# Substitutions in a minibinder against an oxidoreductase

The target is an NAD(P)-dependent oxidoreductase from Hyphomicrobiales.

Target sequence: SLPYLSVSSGVFEVGPEMALAIRNPGSAPILMASNWLAGAATFPALQVARDFRSIDTIAITVVLDEEDMGGPAAFADFQRLTESAPNPLEIKDGRWRWIKGEEAKRRFIDIDGTEVEASAYSPLDVLSLSTATSAKSIRFDLVYGVSASRRRGDAFSTEIAIETTGELLTGEKVHKRLDIVHPEGQAPLTALHVALGIERLLGLSSGEPVKPGLYLPDLLMDPEHVIRRMKEFGTVFHQD

Starting binder: SFLSFEITSLNGKPFRFPPPGGSISIEITPLPNDDDDDDVVDVLLLVTSSSDDDDDDVDLFILRLRKPPS

Structure prediction before any mutation:
């Protein structure tokens, strides 16, 4: 059977795909690439996590530029649909929790020092990180508005900030921040991660074609490989 | 592994992350290679897009994967 790759906007949209896969085991390899931009945040977060002996928190904040959505009208539609969505999910102190009310908002300092408001969101990154790391708390937030590149007068970009708090393998307790910027926005970066998933599914990147089953991206691909491909594609990484 | 890729839309739509409530399903069909060009793999992508507000759309893309020269 031919492989499938799916991208859903959040955790609530994947249930039907899971149900179909359960009822038809062995029919096809299915990659559920419903992580932000098909893995663009998850893989760097997993790479950072390799430096830690234990992780207290992983916080991912992404900036989606208004112009990256096709302009103000498309952005307003995105905001309206977000308002009707179910409460987001996080891992807090080892447990899944709904994020409600004022907890759904936080202050975020963007890469240029600008303080903005971020809103909780639930792509599959939280699930991937909760099963692939020992992090006690994991949260994903989205900033709608103006990217740092536009604030300085350049074209829009897409931004991903990954903050990891815990104990390094060296024993030091730290807060690390990784900033990731793709200057051409989210569409080409999503296309890259979809292409990487297809390469893996077809056995073109390593090993044999993927056997029938249901997969998250981190089960199939190595973070170091994905990050190398992101850098070759023009994505910029800066770690404090 | 492949060094580069190109995605060509057959109907002009860019490849984008779906809005809340939306999804993209991609059926992946490897295409036969030209015997003279072993460094290229073409893959047909049948992309079905849906959201709470819209009827399903079907779009076709060609993904071209190119190996580096040996």
């Amino acid at each position: 059977s031919l492989p499938y790759l799916s991208v859903s906007s959040g955790v609530f949209e994947v249930g039907p795909e899971m149900a179909l896969a359960i009822r038809n085991p062995g029919s096809a390899p299915i990659l559920m690439a419903s992580n932000w931009l098909a893995g663009a945040a998850t893989f760097p977060a997993l790479q950072v996590a390799r430096d830690f002996r234990s992780i207290d928190t992983i916080a991912i904040t992404v900036v989606l530029d208004e112009e990256d959505m096709g302009g103000p009208a498309a952005f307003a539609d995105f905001q309206r649909l977000t308002e009707s969505a179910p409460n987001p999910l996080e891992i807090k102190d080892g447990r899944w929790r709904w994020i409600k009310g004022e907890e759904a908002k936080r202050r975020f300092i963007d890469i240029d020092g600008t303080e903005v408001e971020a809103s909780a969101y639930s792509p599959l990154d939280v699930l991937s990180l909760s099963t692939a790391t020992s992090a006690k708390s994991i949260r994903f937030d989205l900033v709608y508005g103006v990217s740092a590149s536009r604030r300085r007068g350049d074209a829009f970009s897409t931004e991903i900030a990954i903050e990891t708090t815990g104990e390094l393998l060296t024993g030091e307790k730290v807060h690390k921040r990784l900033d990731i910027v793709h200057p051409e926005g989210q569409a080409p970066l999503t296309a890259l991660h979809v292409a990487l998933g297809i390469e893996r599914l077809l056995g073109l990147s390593s090993g044999e074609p993927v056997k029938p089953g249901l997969y998250l991206p981190d089960l199939l691909m190595d973070p170091e490989h994905v990050i190398r491909r992101m850098k070759e594609f023009g994505t910029v990484f800066h770690q404090d | 592994s492949f060094l580069s890729f190109e995605i060509t839309s057959l109907n002009g739509k860019p490849f984008r992350f779906p809005p809340p409530g939306g999804s993209i399903s991609i059926e992946i069909t490897p295409l036969p290679n030209d015997d003279d060009d072993d460094d290229v793999v073409d893959v047909l992508l049948l992309v079905t897009s849906s959201s709470d507000d819209d009827d399903d759309d079907v779009d076709l893309f060609i993904l071209r994967l190119r190996k580096p020269p040996s």

All structures and binding effects described here are computed predictions, not measurements.

## The binder's loop and edge strand

The first variant changes binder Phe17 to Tyr and Pro18 to Asp. In the parent, the best design so far, both touch target Val7, and Phe17 also meets Trp36 and Leu37. Predicted binding is reduced. Tyr17 moves to target Thr190 and Asp18 only grazes the surface, suggesting a loosened hydrophobic patch.

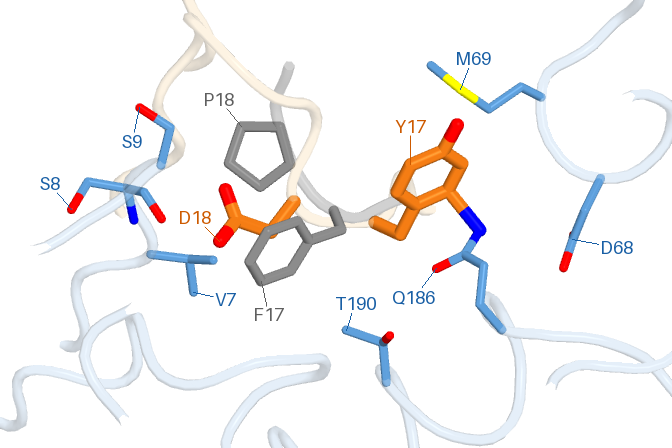
Phe17 to Tyr and Pro18 to Asp near target Val7, Ser9 and Thr190, with old side chains gray, new ones orange and target residues blue. Only one of the repeated predictions is pictured each time, with dashes for its possible hydrogen bonds; only those that persist from model to model count as bonds in the text.

The next combines Phe5 to Tyr, Phe17 to Thr and Ile28 to Leu. Binder Phe5 lies against target Ala191, Leu192, Ala195 and Phe233, and Ile28 against Pro3, Tyr4, Ile198 and Leu202. The modelled interaction gets much weaker. No reliable pose emerges, and with several hydrophobic sites altered, the cause cannot be isolated.

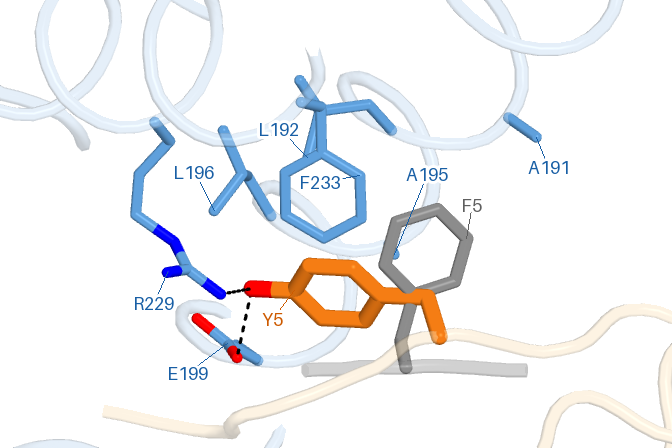
Phe5 to Tyr beside target Ala191, Leu192, Ala195 and Phe233.

Ile26 to Trp comes with Asp53 to Met. Binder Ile26 pairs its backbone with target Leu5 and packs against it, while Asp53 forms a salt bridge with target Arg80. A far weaker binder is expected. Its placement is uncertain; crowding by tryptophan or loss of the charge pair could be responsible.

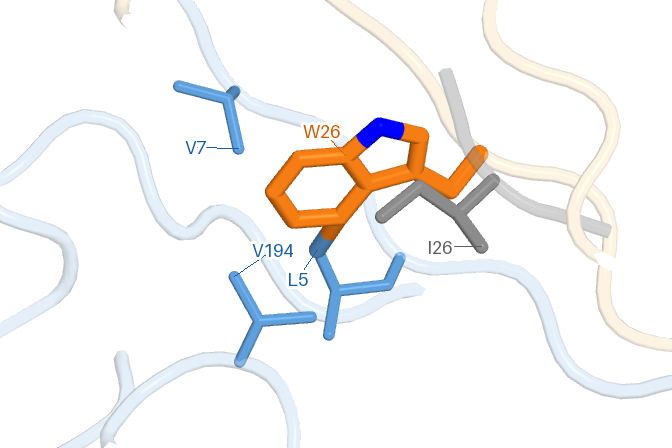
Ile26 to Trp near target Leu5, Val7 and Val194.

Another variant makes Ile28 to Tyr, Leu65 to Phe and Lys67 to Arg. Besides its packing, binder Ile28 hydrogen-bonds to the backbone of target Pro3; Leu65 touches target Glu199, and Lys67 has no steady partner. Predicted binding is improved, and this becomes the parent. Tyr28 loses the backbone bond but adds target Leu201, while Phe65 extends to Ala195, Ile198 and Leu204. Arg67 stays free, so broader hydrophobic coverage probably explains the gain.

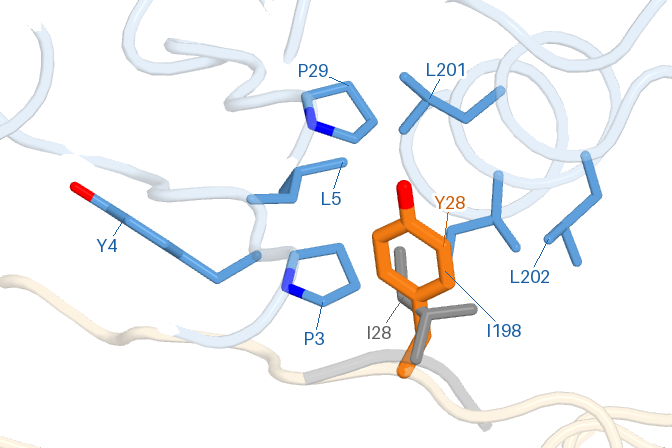
Ile28 to Tyr among target Pro3, Tyr4, Ile198, Leu201 and Leu202.

Next come Phe17 to Leu, Ser25 to Thr and Ile26 to Gly. In this parent, binder Phe17 rests on target Thr190, Ala191 and Val194, Ile26 also touches Val194, and Ser25 brushes Tyr4 and Leu5. Predicted binding falls sharply. Leu17 shifts toward target Trp36, and Thr25 meets Tyr4. Gly26 retains backbone pairing but has no side chain, likely leaving a gap and a floppier strand.

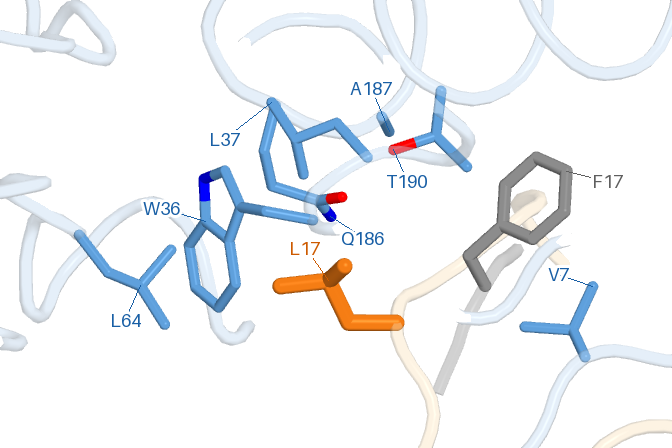
Phe17 to Leu near target Trp36, Leu64 and Gln186.

Phe17 to Leu recurs with Phe5 to Val and Ile24 to Thr. Both phenylalanines cover target helical surface, and binder Ile24 pairs with and packs against target Val7. The modelled interaction is much weaker. Thr24 preserves those contacts, but Val5 hardly reaches the target and Leu17 keeps only Thr190, pointing to lost hydrophobic bulk.

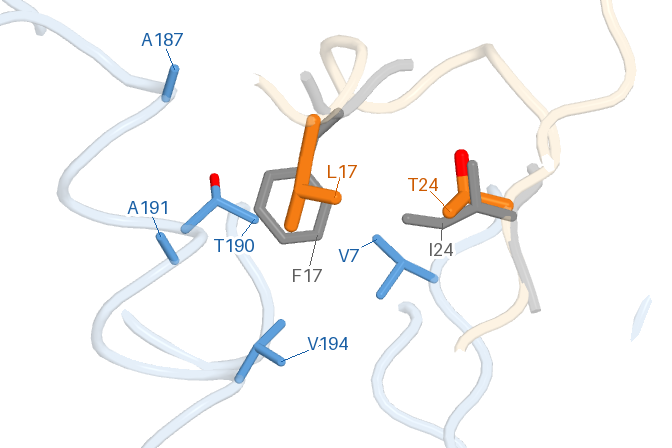
Phe17 to Leu and Ile24 to Thr near target Val7, Thr190 and Val194.

Gly21 to Leu is paired with Asp52 to Trp. The binder's Gly21 backbone hydrogen-bonds to target Tyr121, and Asp52 skims Arg80. This variant is expected to be a weaker binder. Both new side chains reach target Leu81, but binder Pro19 leaves target Phe78. The added packing may come at the cost of a loop shape that glycine permits.

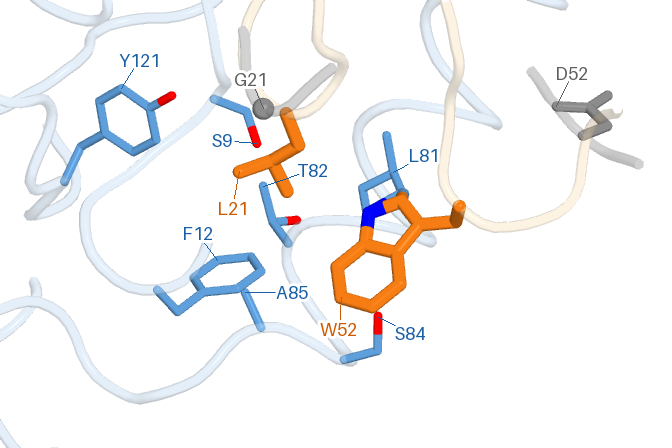
Gly21 to Leu and Asp52 to Trp near target Ser9, Leu81, Thr82 and Tyr121.

## The sheet face over the target helix

The following variant carries Pro20 to Ser, Leu45 to Asn and Phe65 to Leu. Binder Pro20 nestles against target Trp36, Leu64, Phe78 and Tyr121; Leu45 grazes Ile198, which Phe65 also covers. Predicted binding is greatly reduced. No dependable pose forms, plausibly because each substitution removes nonpolar surface.

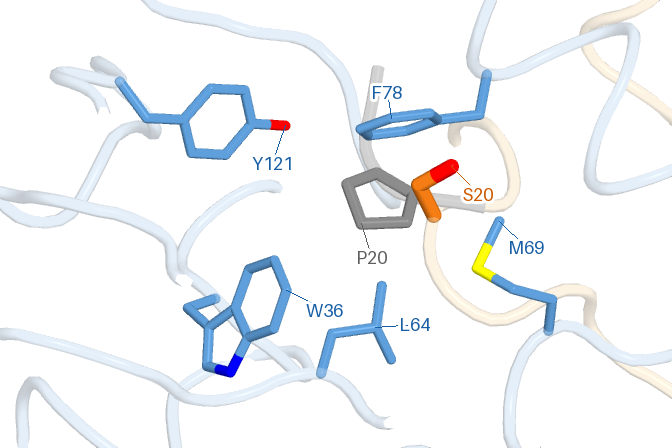
Pro20 to Ser, overlaid on the parent's pose, near target Trp36, Leu64, Phe78 and Tyr121.

Phe5 to Leu, Leu45 to His and Leu63 to Gln all affect the binder face over the target helix, where Leu63 touches Ala195 and Ile198. The modelled interaction weakens greatly. The binder cannot be placed with confidence, perhaps because polar groups suit this greasy surface poorly.

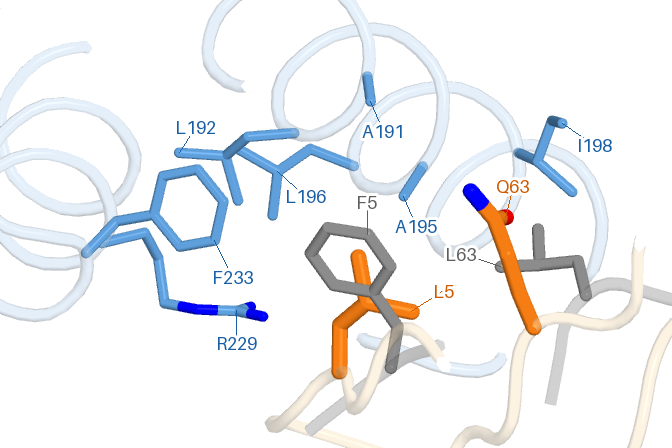
Phe5 to Leu and Leu63 to Gln near target Leu192, Ala195, Ile198 and Phe233.

Phe5 to Asp accompanies Pro30 to Leu. Binder Phe5 occupies the patch around target Leu192, and Pro30 touches Leu202. Predicted binding is reduced. Leu30 keeps its partner, but Asp5 makes no lasting contact and binder Leu3 detaches. A carboxylate is probably a poor match for this nonpolar patch.

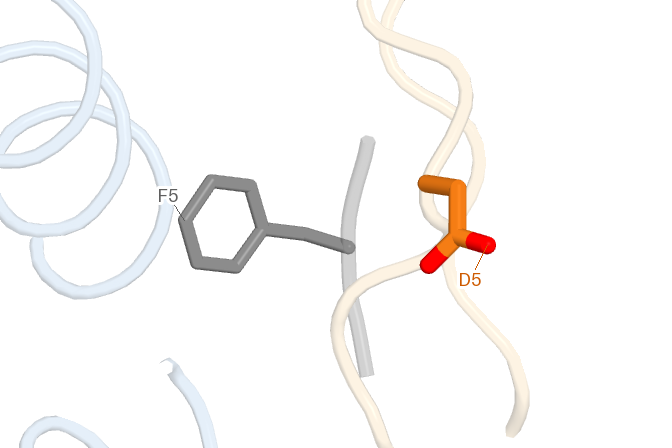
Phe5 to Asp, with the parent overlaid on the new pose and no target residue close enough to draw.

Gly22 to His and Leu63 to Tyr are tried together. Binder Gly22 lightly touches target Val7 to Ser9 and Leu81, while Leu63 sits on Ala195 and Ile198. The result is expected to be a much weaker binder. His22 adds little, and Tyr63 hydrogen-bonds to target Glu199 but leaves Ile198. The pose shifts and binder Leu3 disengages, suggesting that the extra bulk does not fit.

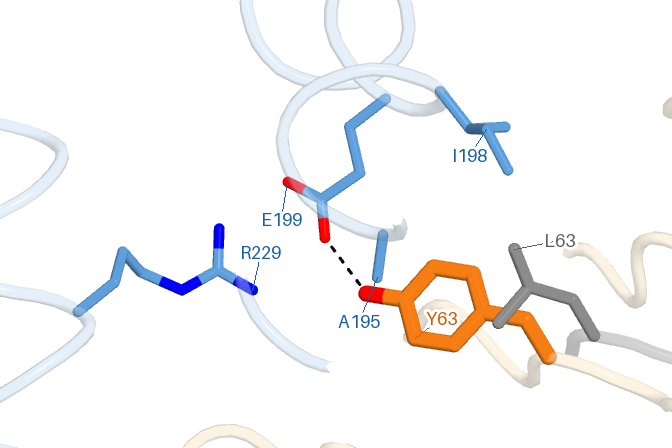
Leu63 to Tyr near target Ala195, Ile198 and Glu199.

## The strand pairing and its surroundings

Ile24 to Met and Ser25 to Ile alter the binder's edge strand, where Ile24 holds target Val7 and Ser25 only brushes Tyr4 and Leu5. The modelled interaction gets stronger, making this the new parent. Met24 maintains the Val7 contacts, Ile25 packs against target Tyr4 and Ser6, and binder Ser23 meets target Ser8. Isoleucine's nonpolar surface and preference for strands may both help, though methionine could contribute.

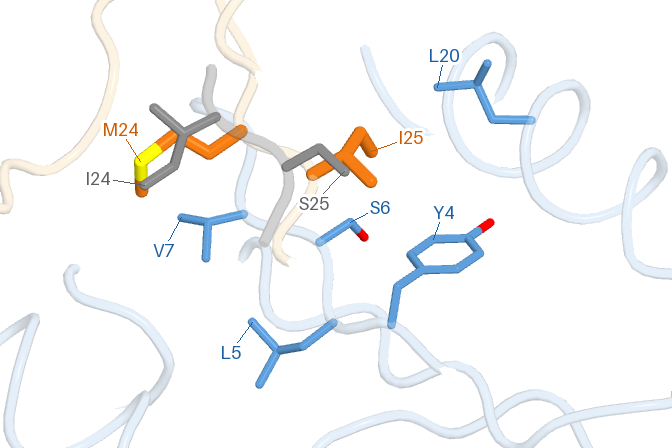
Ile24 to Met and Ser25 to Ile along target Tyr4, Ser6 and Val7.

Ser49 to Thr and Asp56 to Val change binder residues with no steady target partner. Predicted binding is essentially unchanged, and the parent is retained. Neither new side chain engages the target, consistent with positions outside the interface.

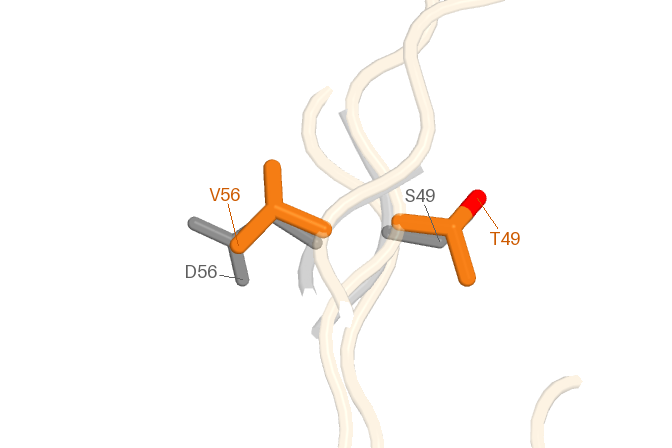
Ser49 to Thr and Asp56 to Val, with no target residue close enough to draw.

The next substitutions are Leu3 to Phe, Phe5 to Tyr and Met24 to Val. Binder Leu3 touches target Leu204 and hydrogen-bonds through its backbone to Arg229; Phe5 and Met24 sit at target Leu192 and Val7, respectively. A weaker binder is expected. Phe3 adds target Glu199, but Tyr5 loses Ala191 and Phe233, and Val24 keeps only backbone pairing. The lost packing likely outweighs the gain.

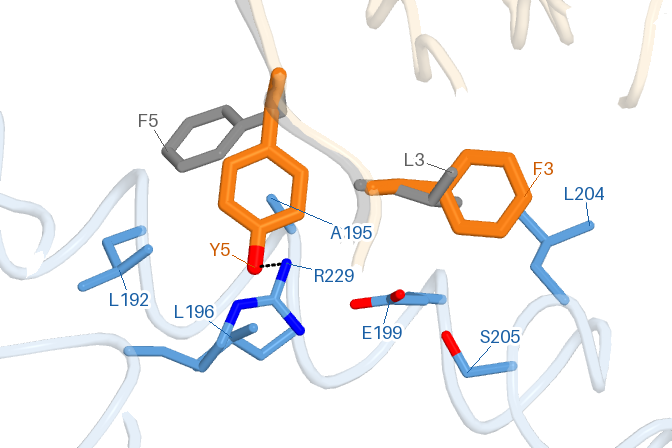
Leu3 to Phe and Phe5 to Tyr near target Leu192, Glu199, Leu204 and Arg229.

Phe5 to Ile joins Phe17 to Tyr and Ile25 to Leu. Here binder Phe5 holds its usual patch, Phe17 touches target Val7, Trp36 and Leu37, and Ile25 touches Tyr4 and Ser6. Predicted binding stays about the same, so the parent stands. Ile5 keeps only target Ala195 and Leu25 only Tyr4. Tyr17 retains the old contacts and adds Thr190 and a backbone hydrogen bond to Gln186, possibly offsetting those losses.

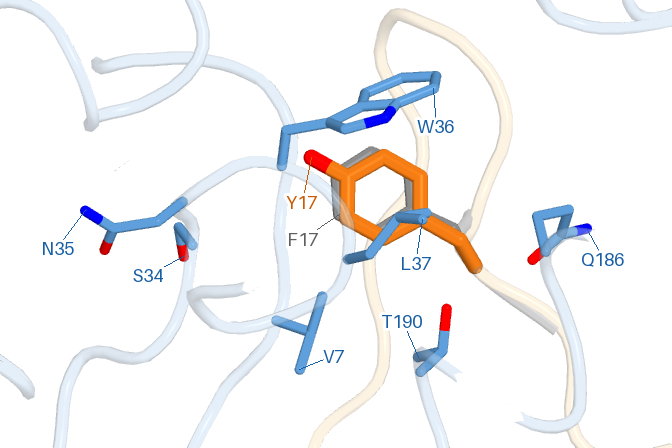
Phe17 to Tyr near target Val7, Trp36, Leu37, Gln186 and Thr190.

Leu3 to Ser, Tyr28 to Ile and Asp52 to Ser are then combined. Binder Leu3 contacts target Leu204 and Arg229, Tyr28 spans Pro3 to Leu202 across the groove, and Asp52 has no steady partner. Predicted binding is improved, and the variant is kept. Both serines make only glancing contact, but binder Phe2 now packs against target Leu196, Glu199 and Phe233. Ile28 gives up Leu201 and regains the Pro3 backbone bond. Either rearrangement could explain the gain.

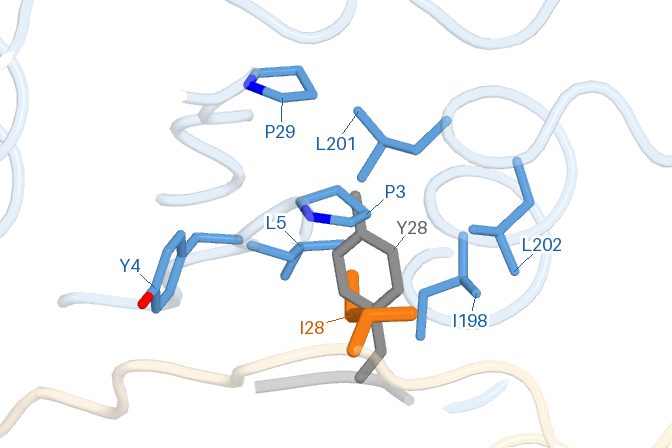
Tyr28 to Ile among target Pro3, Tyr4, Ile198 and Leu202.

## What the target asks of a binder

This last variant is the best overall and is predicted to bind far more strongly than the start. It carries Ser3, Met24, Ile25, Ser52, Phe65 and Arg67, with Ile28 restored.

Final binder: SFSSFEITSLNGKPFRFPPPGGSMIIEITPLPNDDDDDDVVDVLLLVTSSSSDDDDDVDLFILRFRRPPS

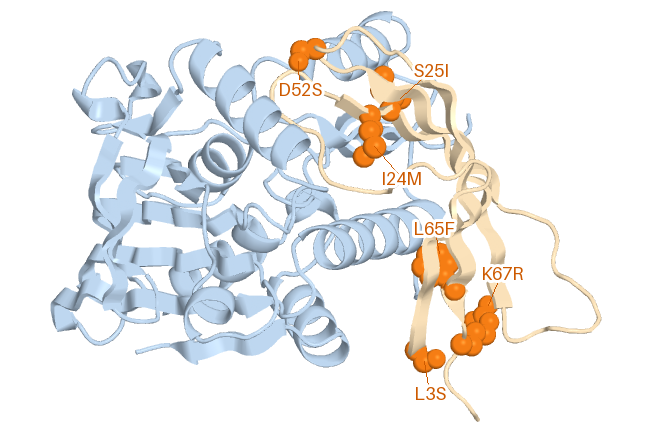
The final complex, with the target pale blue, the binder pale orange and side chains that differ from the start as orange spheres.

The predictions favor a binder strand whose residues 22, 24, 26 and 28 pair with the backbone of target Ser9, Val7, Leu5 and Pro3, with medium-sized hydrophobic side chains at 24, 25, 26 and 28. They also favor nonpolar cover for the target's helical surface from Ala191 to Leu202 and for nearby Phe233, supplied by binder Phe2, Phe5, Leu45, Leu63 and Phe65. In the binder loop, the preferred pattern is an aromatic ring at 17, proline at 18 and 20, and glycine at 21 and 22.

Because substitutions came in groups, these individual preferences remain inferences. The models argue against polar or charged groups on the helix-facing side, a smaller side chain at 17, glycine or tryptophan at 26, and bulk at the loop glycines, even where it brings new contacts.